Q: What is the target, and where does the binder sit?

A: It is a Staphylococcus pathogenicity island protein. The site runs from an exposed strand across neighbouring loops to a hydrophobic helical patch. Every structure and effect described here is computed, not measured.

Q: The target sequence is: MNKHKLKKEILNYIKNHKETSFVEIERIFEENGFDYKGDGAYTSGNHENVVFWLGWNEEAFDIVAELKHDGLIEMNICPPMYYLIDGKSLNLPIVKSKNIKTDHWLPVAFTAV

The starting minibinder, 67 residues long, is: SNLPERRQNGKKNPRVRALLGQLRTPKLSEAELRALYDAQQPEMSEEALARVLPAFRRLLAAARARQ

The two are predicted to dock like this:
Amino acid sequence: MNKHKLKKEILNYIKNHKETSFVEIERIFEENGFDYKGDGAYTSGNHENVVFWLGWNEEAFDIVAELKHDGLIEMNICPPMYYLIDGKSLNLPIVKSKNIKTDHWLPVAFTAV
Amino acid sequence: SNLPERRQNGKKNPRVRALLGQLRTPKLSEAELRALYDAQQPEMSEEALARVLPAFRRLLAAARARQ
Repeated sequence: MNKHKLKKEILNYIKNHKETSFVEIERIFEENGFDYKGDGAYTSGNHENVVFWLGWNEEAFDIVAELKHDGLIEMNICPPMYYLIDGKSLNLPIVKSKNIKTDHWLPVAFTAV
Repeated sequence: SNLPERRQNGKKNPRVRALLGQLRTPKLSEAELRALYDAQQPEMSEEALARVLPAFRRLLAAARARQ
């Protein structure tokens, strides 16, 4: 699958749907026949126990990370309900403070810059 | 605003490998769904609520059907 094509399609989706979850991006991968599943984790650069999402391979997370690094999208905290309405979640406690010592889920969504 | 991230690999990080089992496709009860909605609703924007509410109602109906 052409990585450049996927990045463009994902960016266009986010521009038109705003607060886009990881589950919505999974649907884009699936529609393009892209194998995104793997054993990777997407965690906070400030705290490794703050987990945003799980279960993608390196290439899949790279796509989102590159769009973000290029300044095209931003990643912001969102309600866990955004994921639950799409039928997925992490079975981890939700981040409620900065002083966590075990793995916690911080749900996030993407917006276009 | 834009949260910093780090990518981690389950092959090199046993903690990450153990985390992979926490990805879920939950089938929540009606009570669980209502509790989550009630806790989050005050913090959701009008736009977020408009997005969430129709799907939330469908999830409630599905949960009732399973009871």

Each mutant makes swaps in the running best binder. What's the predicted effect on binding of asparagine 2 to methionine with leucine 20 to asparagine?

A: Negative. Binder Asn2 rests against target Lys68 and Glu74 and hydrogen-bonds to the Met75 backbone, while methionine finds no lasting partner. Position 20 leaves target Asp39, and the pose shifts. Either swap could be responsible.

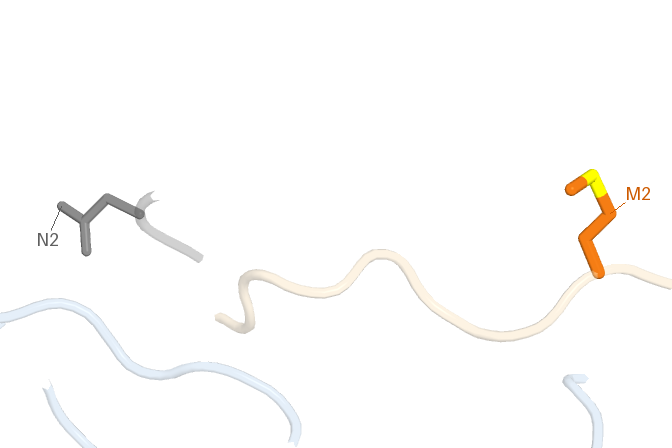
Asparagine 2 to methionine, with the old side chain gray and the new orange; target residues, blue elsewhere, are too distant to draw. Only one of the repeated predictions is pictured each time, with dashes for its possible hydrogen bonds; a bond that most other predictions lack is treated as absent in the text.

Q: Any binding benefit from lysine 11 to tyrosine with leucine 19 to isoleucine?

A: None, it's a predicted liability. Binder Tyr11 gains a backbone hydrogen bond to target Asp39, but Ile19 loses target Leu92. Leucine's shape may fill that hydrophobic spot better.

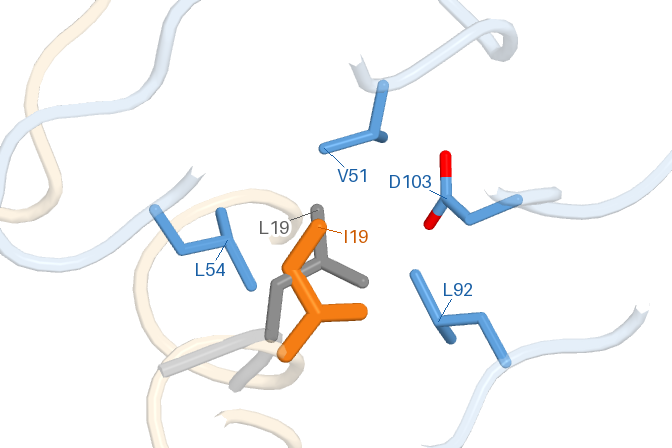
Leucine 19 to isoleucine, beside target Leu54, Leu92 and Asp103.

Q: How does the mutant with leucine 3 to isoleucine, threonine 25 to glutamate and leucine 59 to isoleucine stack up?

A: Far behind, with no reliable pose predicted. Beforehand, binder Leu3 lies against target Phe52 and Asn76, binder Leu59 meets target Ile85, and binder Thr25 only grazes the surface. The three effects can't be separated here.

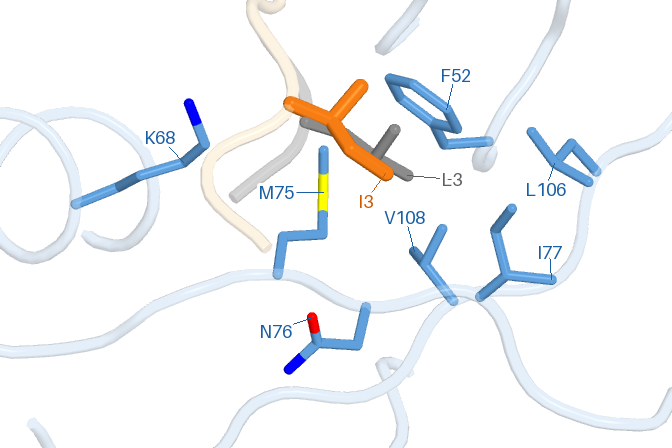
Leucine 3 to isoleucine, near target Phe52, Met75 and Asn76.

Q: What's the effect of proline 4 to aspartate, arginine 7 to proline and arginine 15 to serine?

A: Strongly negative, with no dependable modelled pose. The swaps remove salt bridges from binder Arg7 to target Asp62 and from binder Arg15 to target Glu48 and Asp103. Proline may also distort the binder's strand.

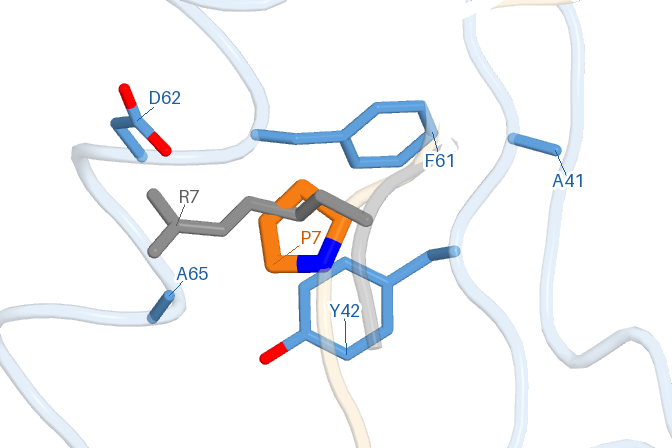
Arginine 7 to proline, near target Tyr42, Phe61 and Asp62.

Q: Any benefit from glutamate 5 to aspartate with arginine 6 to glutamate?

A: No, predicted binding falls. Binder Glu6 takes over position 5's salt bridge to target Lys68, and binder Arg7 inherits the backbone pairing with target Thr43. The strand seems to slip by one residue, and the binder's tip loses contacts.

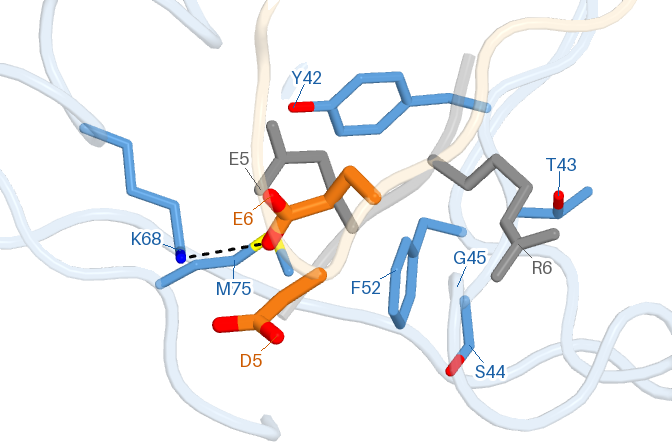
Glutamate 5 to aspartate and arginine 6 to glutamate, near target Tyr42, Thr43 and Lys68.

Q: How does arginine 24 to glutamine compare with the running best?

A: Ahead in the prediction, so it is kept. Both residues pair with the backbone of target Ser89 and touch Asn91, which leaves the gain unexplained locally. Elsewhere, binder Leu36 and Met44 pick up target Leu84 and Met81, respectively.

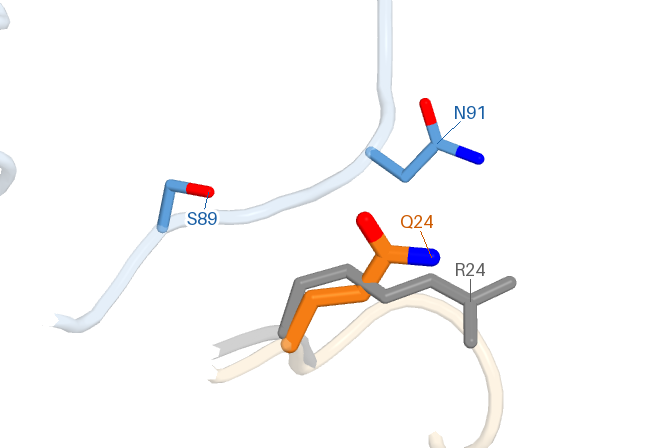
Arginine 24 to glutamine, beside target Ser89 and Asn91.

Q: What's the predicted effect of alanine 55 to threonine?

A: Strongly negative. Either side chain sits against target Ile85, so the contacts don't explain the drop. Threonine branches close to the backbone, which may be awkward in this helix as it sits here.

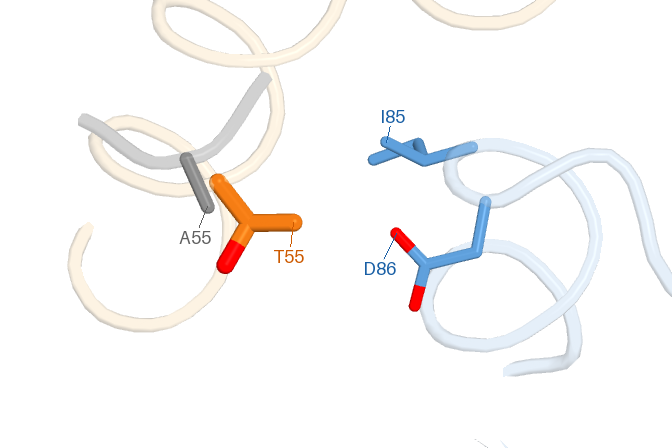
Alanine 55 to threonine, near target Ile85 and Asp86.

Q: Any benefit from leucine 59 to isoleucine alone?

A: No predicted benefit, no harm, and leucine stays. Both cover target Leu84 and Ile85. This suggests the earlier triple mutant suffered from its swaps at 3 or 25, or from the combination.

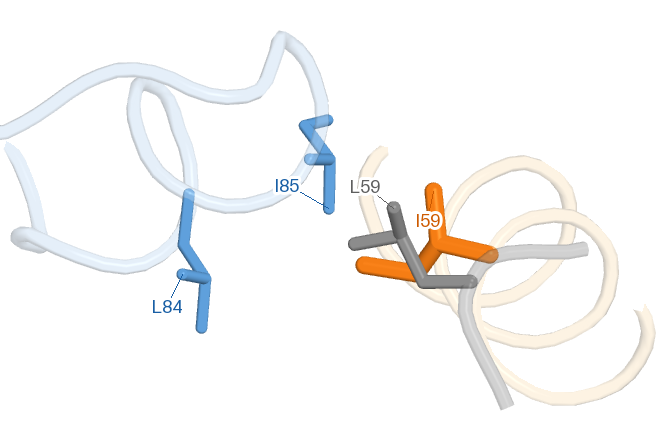
Leucine 59 to isoleucine, beside target Leu84 and Ile85.

Q: How does arginine 15 to methionine with leucine 20 to phenylalanine stack up?

A: Far behind, and its predicted placement is uncertain. Neutral methionine cannot keep the salt bridges to target Glu48 and Asp103, and phenylalanine adds bulk where leucine met target Asp39. Either could matter.

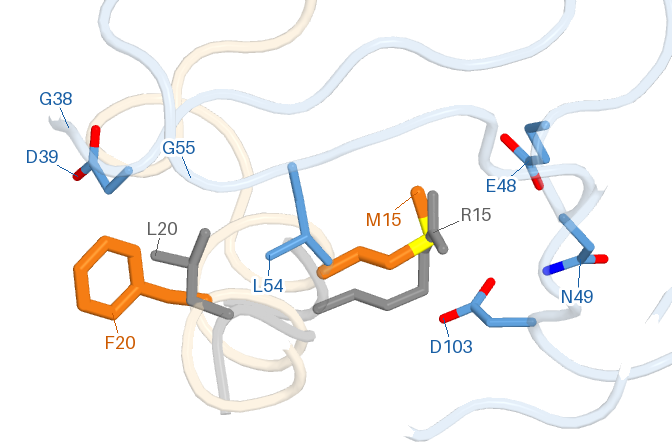
Arginine 15 to methionine and leucine 20 to phenylalanine, near target Asp39, Glu48 and Asp103.

Q: What's the predicted effect of leucine 33 to tyrosine with methionine 44 to phenylalanine?

A: Negative. Binder Phe44 still touches target Pro79 and Met81, but binder Tyr33 gives up leucine's contact with target Leu84. The larger, more polar ring may fit poorly, though neither swap is isolated.

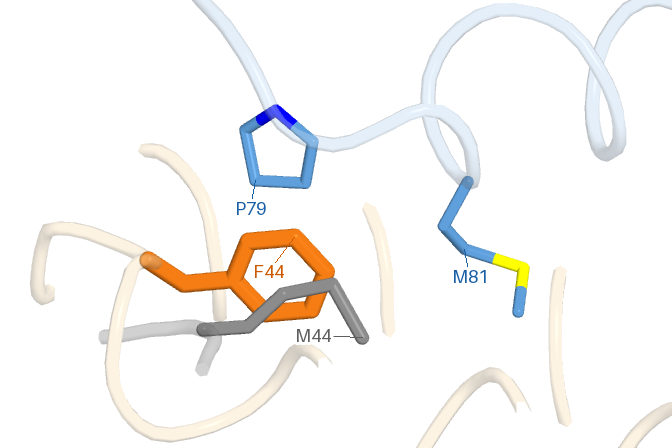
Methionine 44 to phenylalanine, beside target Pro79 and Met81.

Q: Any benefit from leucine 36 to glutamate with glutamine 40 to glutamate?

A: Yes, a predicted benefit, and both carry forward. Binder Glu36 still meets target Leu84, and binder Glu40 keeps target Pro80 and Met81, including a hydrogen bond to the latter's backbone. These unchanged contacts offer no explanation.

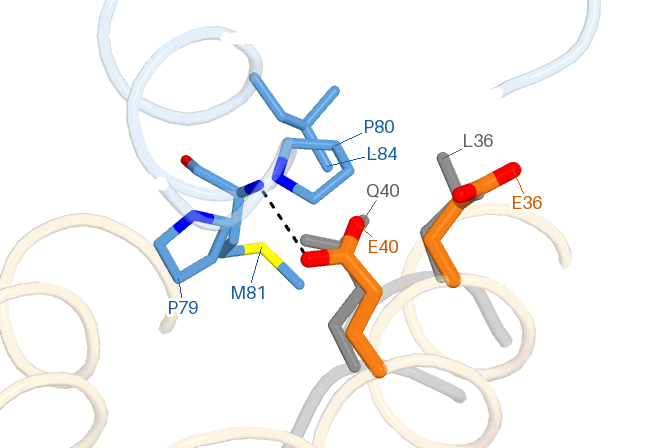
Leucine 36 and glutamine 40 to glutamate, near target Pro80, Met81 and Leu84.

Q: Where does threonine 25 to aspartate with alanine 55 to threonine stand against the running best?

A: Far behind on predicted binding. Binder Asp25 stays against target Lys88, while binder Thr55 moves from target Ile85 to Tyr82 and hydrogen-bonds to Glu19 and the Lys18 backbone. Binder Glu40 and Met44 lose their packing against target Met81, which may outweigh the new bonds.

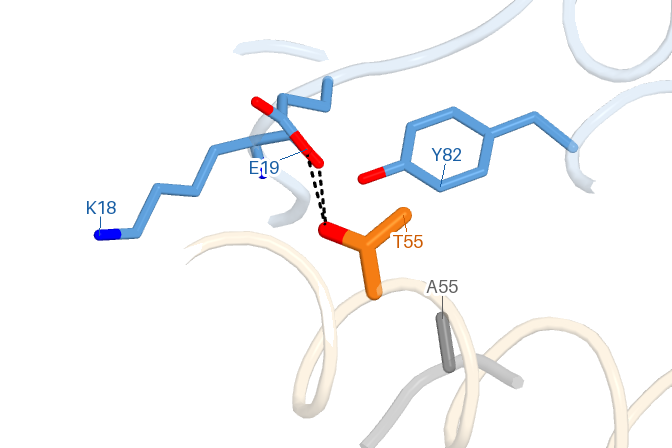
Alanine 55 to threonine, near target Lys18, Glu19 and Tyr82.

Q: What's the effect of glutamine 8 to valine with alanine 48 to glutamate?

A: Strongly negative, with no convincing pose predicted. Valine cannot make glutamine's side-chain hydrogen bond to target Thr43, and glutamate brings charge near target Pro79 and Tyr82. Both are plausible causes.

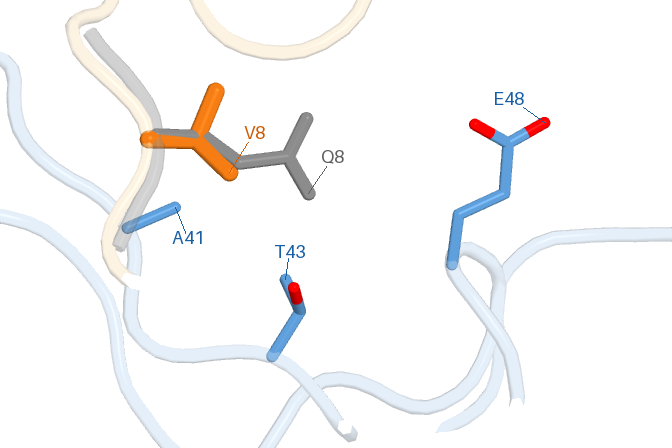
Glutamine 8 to valine, near target Ala41, Thr43 and Glu48.

Q: Any benefit from arginine 51 to serine, valine 52 to alanine and phenylalanine 56 to glutamine?

A: None. It's a large predicted liability, leaving the pose unresolved. Binder Arg51 had a salt bridge to target Glu24, and binder Val52 and Phe56 both covered target Met81. Removing charge and hydrophobic bulk together probably undermines this helix's hold.

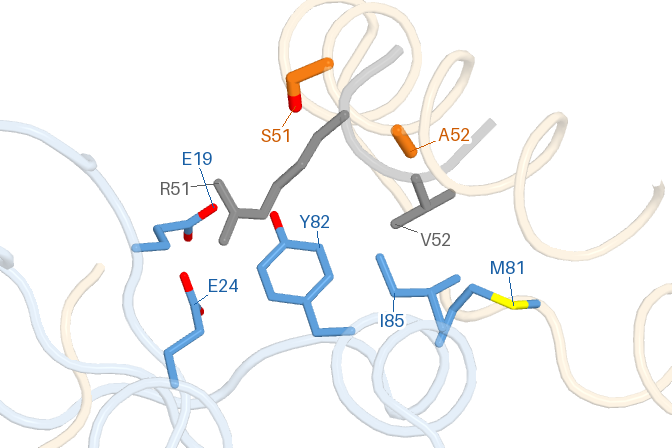
Arginine 51 to serine and valine 52 to alanine, near target Glu24, Met81 and Tyr82.

Q: How does alanine 63 to arginine stack up?

A: Behind the running best in the prediction. Neither residue holds a consistent target contact. Binder Met44 loses target Met81, but the link to this swap is unclear.

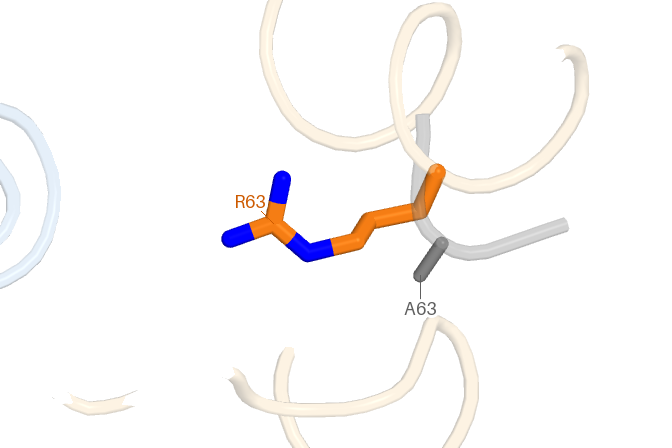
Alanine 63 to arginine, with no target residue near enough to draw.

Q: What's the predicted effect of valine 16 to arginine with glutamate 43 to glutamine?

A: Strongly negative. Binder Arg16 bonds to target Asp103 and the Glu48 backbone, but binder Arg15 loses those same bonds, so the new arginine seems merely to displace its neighbour. Position 43 also loses its salt bridge to target Lys96.

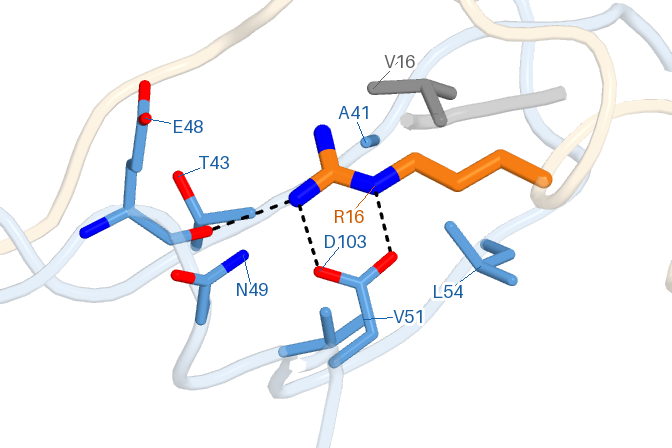
Valine 16 to arginine, near target Ala41, Glu48 and Asp103.

Q: Any benefit from glutamine 41 to alanine, alanine 55 to threonine and alanine 63 to arginine?

A: Yes, a predicted benefit, and all three are kept. Binder Thr55 hydrogen-bonds to target Glu19 and leans on Tyr82. Binder Arg63 now lies against target Ile85 and bonds to its backbone. Position 41 has no stable contact before or after.

The swaps at 55 and 63 each hurt alone, so context seems decisive. The binder's helices may settle differently, since its middle helix trades several contacts.

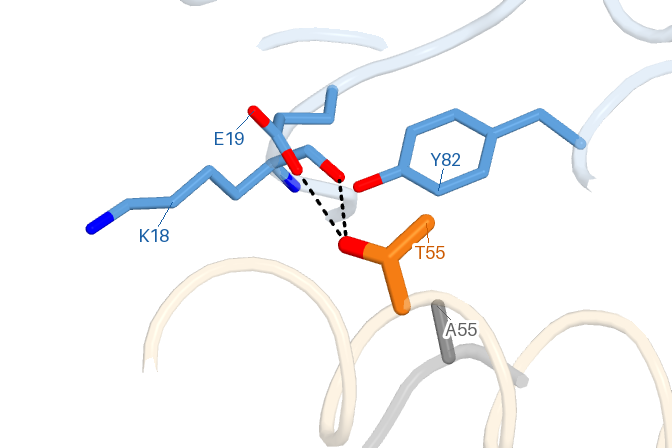
Alanine 55 to threonine, beside target Lys18, Glu19 and Tyr82.

Q: How does the mutant with glutamine 8 to arginine, glycine 21 to alanine and threonine 55 to alanine compare?

A: It's predicted to fall far behind. Binder Arg8 keeps its backbone pairing with target Ala41 but loses the hydrogen bond to Thr43. Binder Ala55 returns to target Ile85, giving up Glu19 and Tyr82, while position 21 stays off the interface. Either loss could contribute.

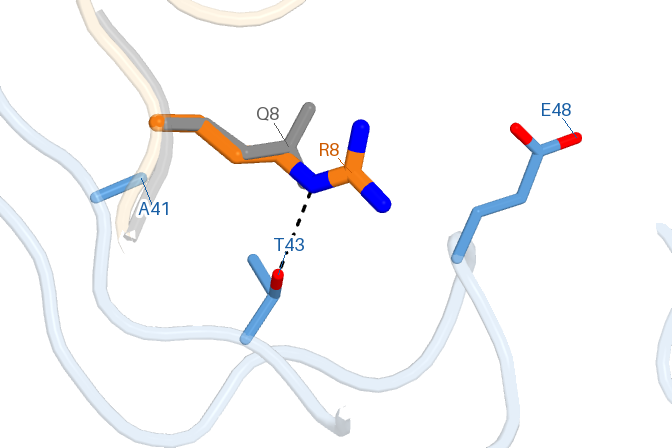
Glutamine 8 to arginine, near target Ala41, Thr43 and Glu48.

Q: What's the predicted effect of lysine 11 to glycine with arginine 63 to alanine?

A: Strongly negative. Binder Ala63 only brushes target Ile85 and loses the hydrogen bond there. Binder Gly11 gains a backbone bond to target Asp39 but may loosen its own loop, so the blame could be shared.

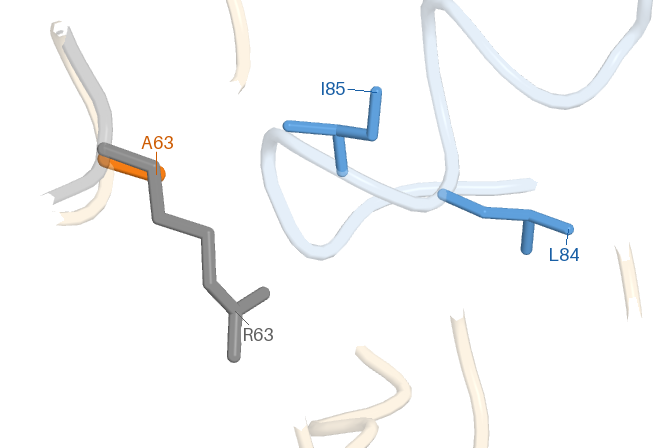
Arginine 63 to alanine, near target Leu84 and Ile85.

Q: Which design is best overall?

A: The one carrying Gln24, Glu36, Glu40, Ala41, Thr55 and Arg63. Its predicted binding is far better than the start's, and its interface is modelled with confidence.

Its sequence is: SNLPERRQNGKKNPRVRALLGQLQTPKLSEAELRAEYDAEAPEMSEEALARVLPTFRRLLAARRARQ

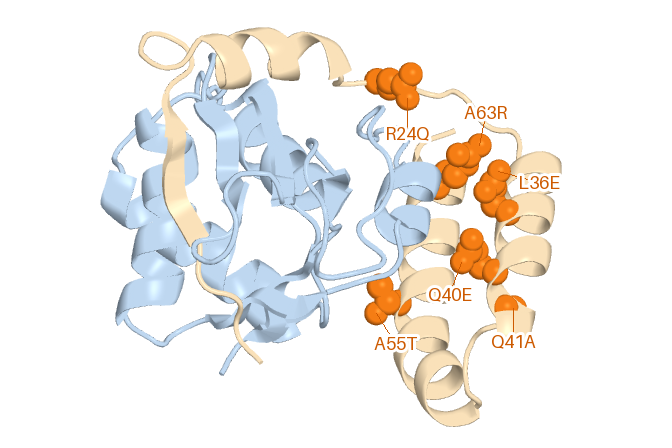
The final complex, with the target pale blue, the binder pale orange and the changed side chains as orange spheres.

Q: So what does this target want from a binder?

A: The predictions favor a short strand paired with target Ala41 and Thr43, led in by binder Asn2 and Leu3. Along it, they favor glutamate at 5 for target Lys68, arginine at 7 for target Asp62 and a hydrogen-bonding glutamine at 8. Beyond it, binder Arg15 serves target Glu48 and Asp103, while leucines at 19 and 23 cover hydrophobic surface around target Leu54.

On the last helix, they favor hydrophobic side chains at 52, 56 and 59 over target Met81, Tyr82 and Ile85. Binder Arg51 and Arg58 face target Glu19 and Glu24. Binder Thr55 and Arg63 are favored as a set with Ala41, rather than singly.

Though the evidence comes mostly from combined swaps, the predictions argue against shifting the strand's register, removing salt-bridging arginines, crowding binder Arg15 with another arginine, or stripping hydrophobic bulk from the last helix.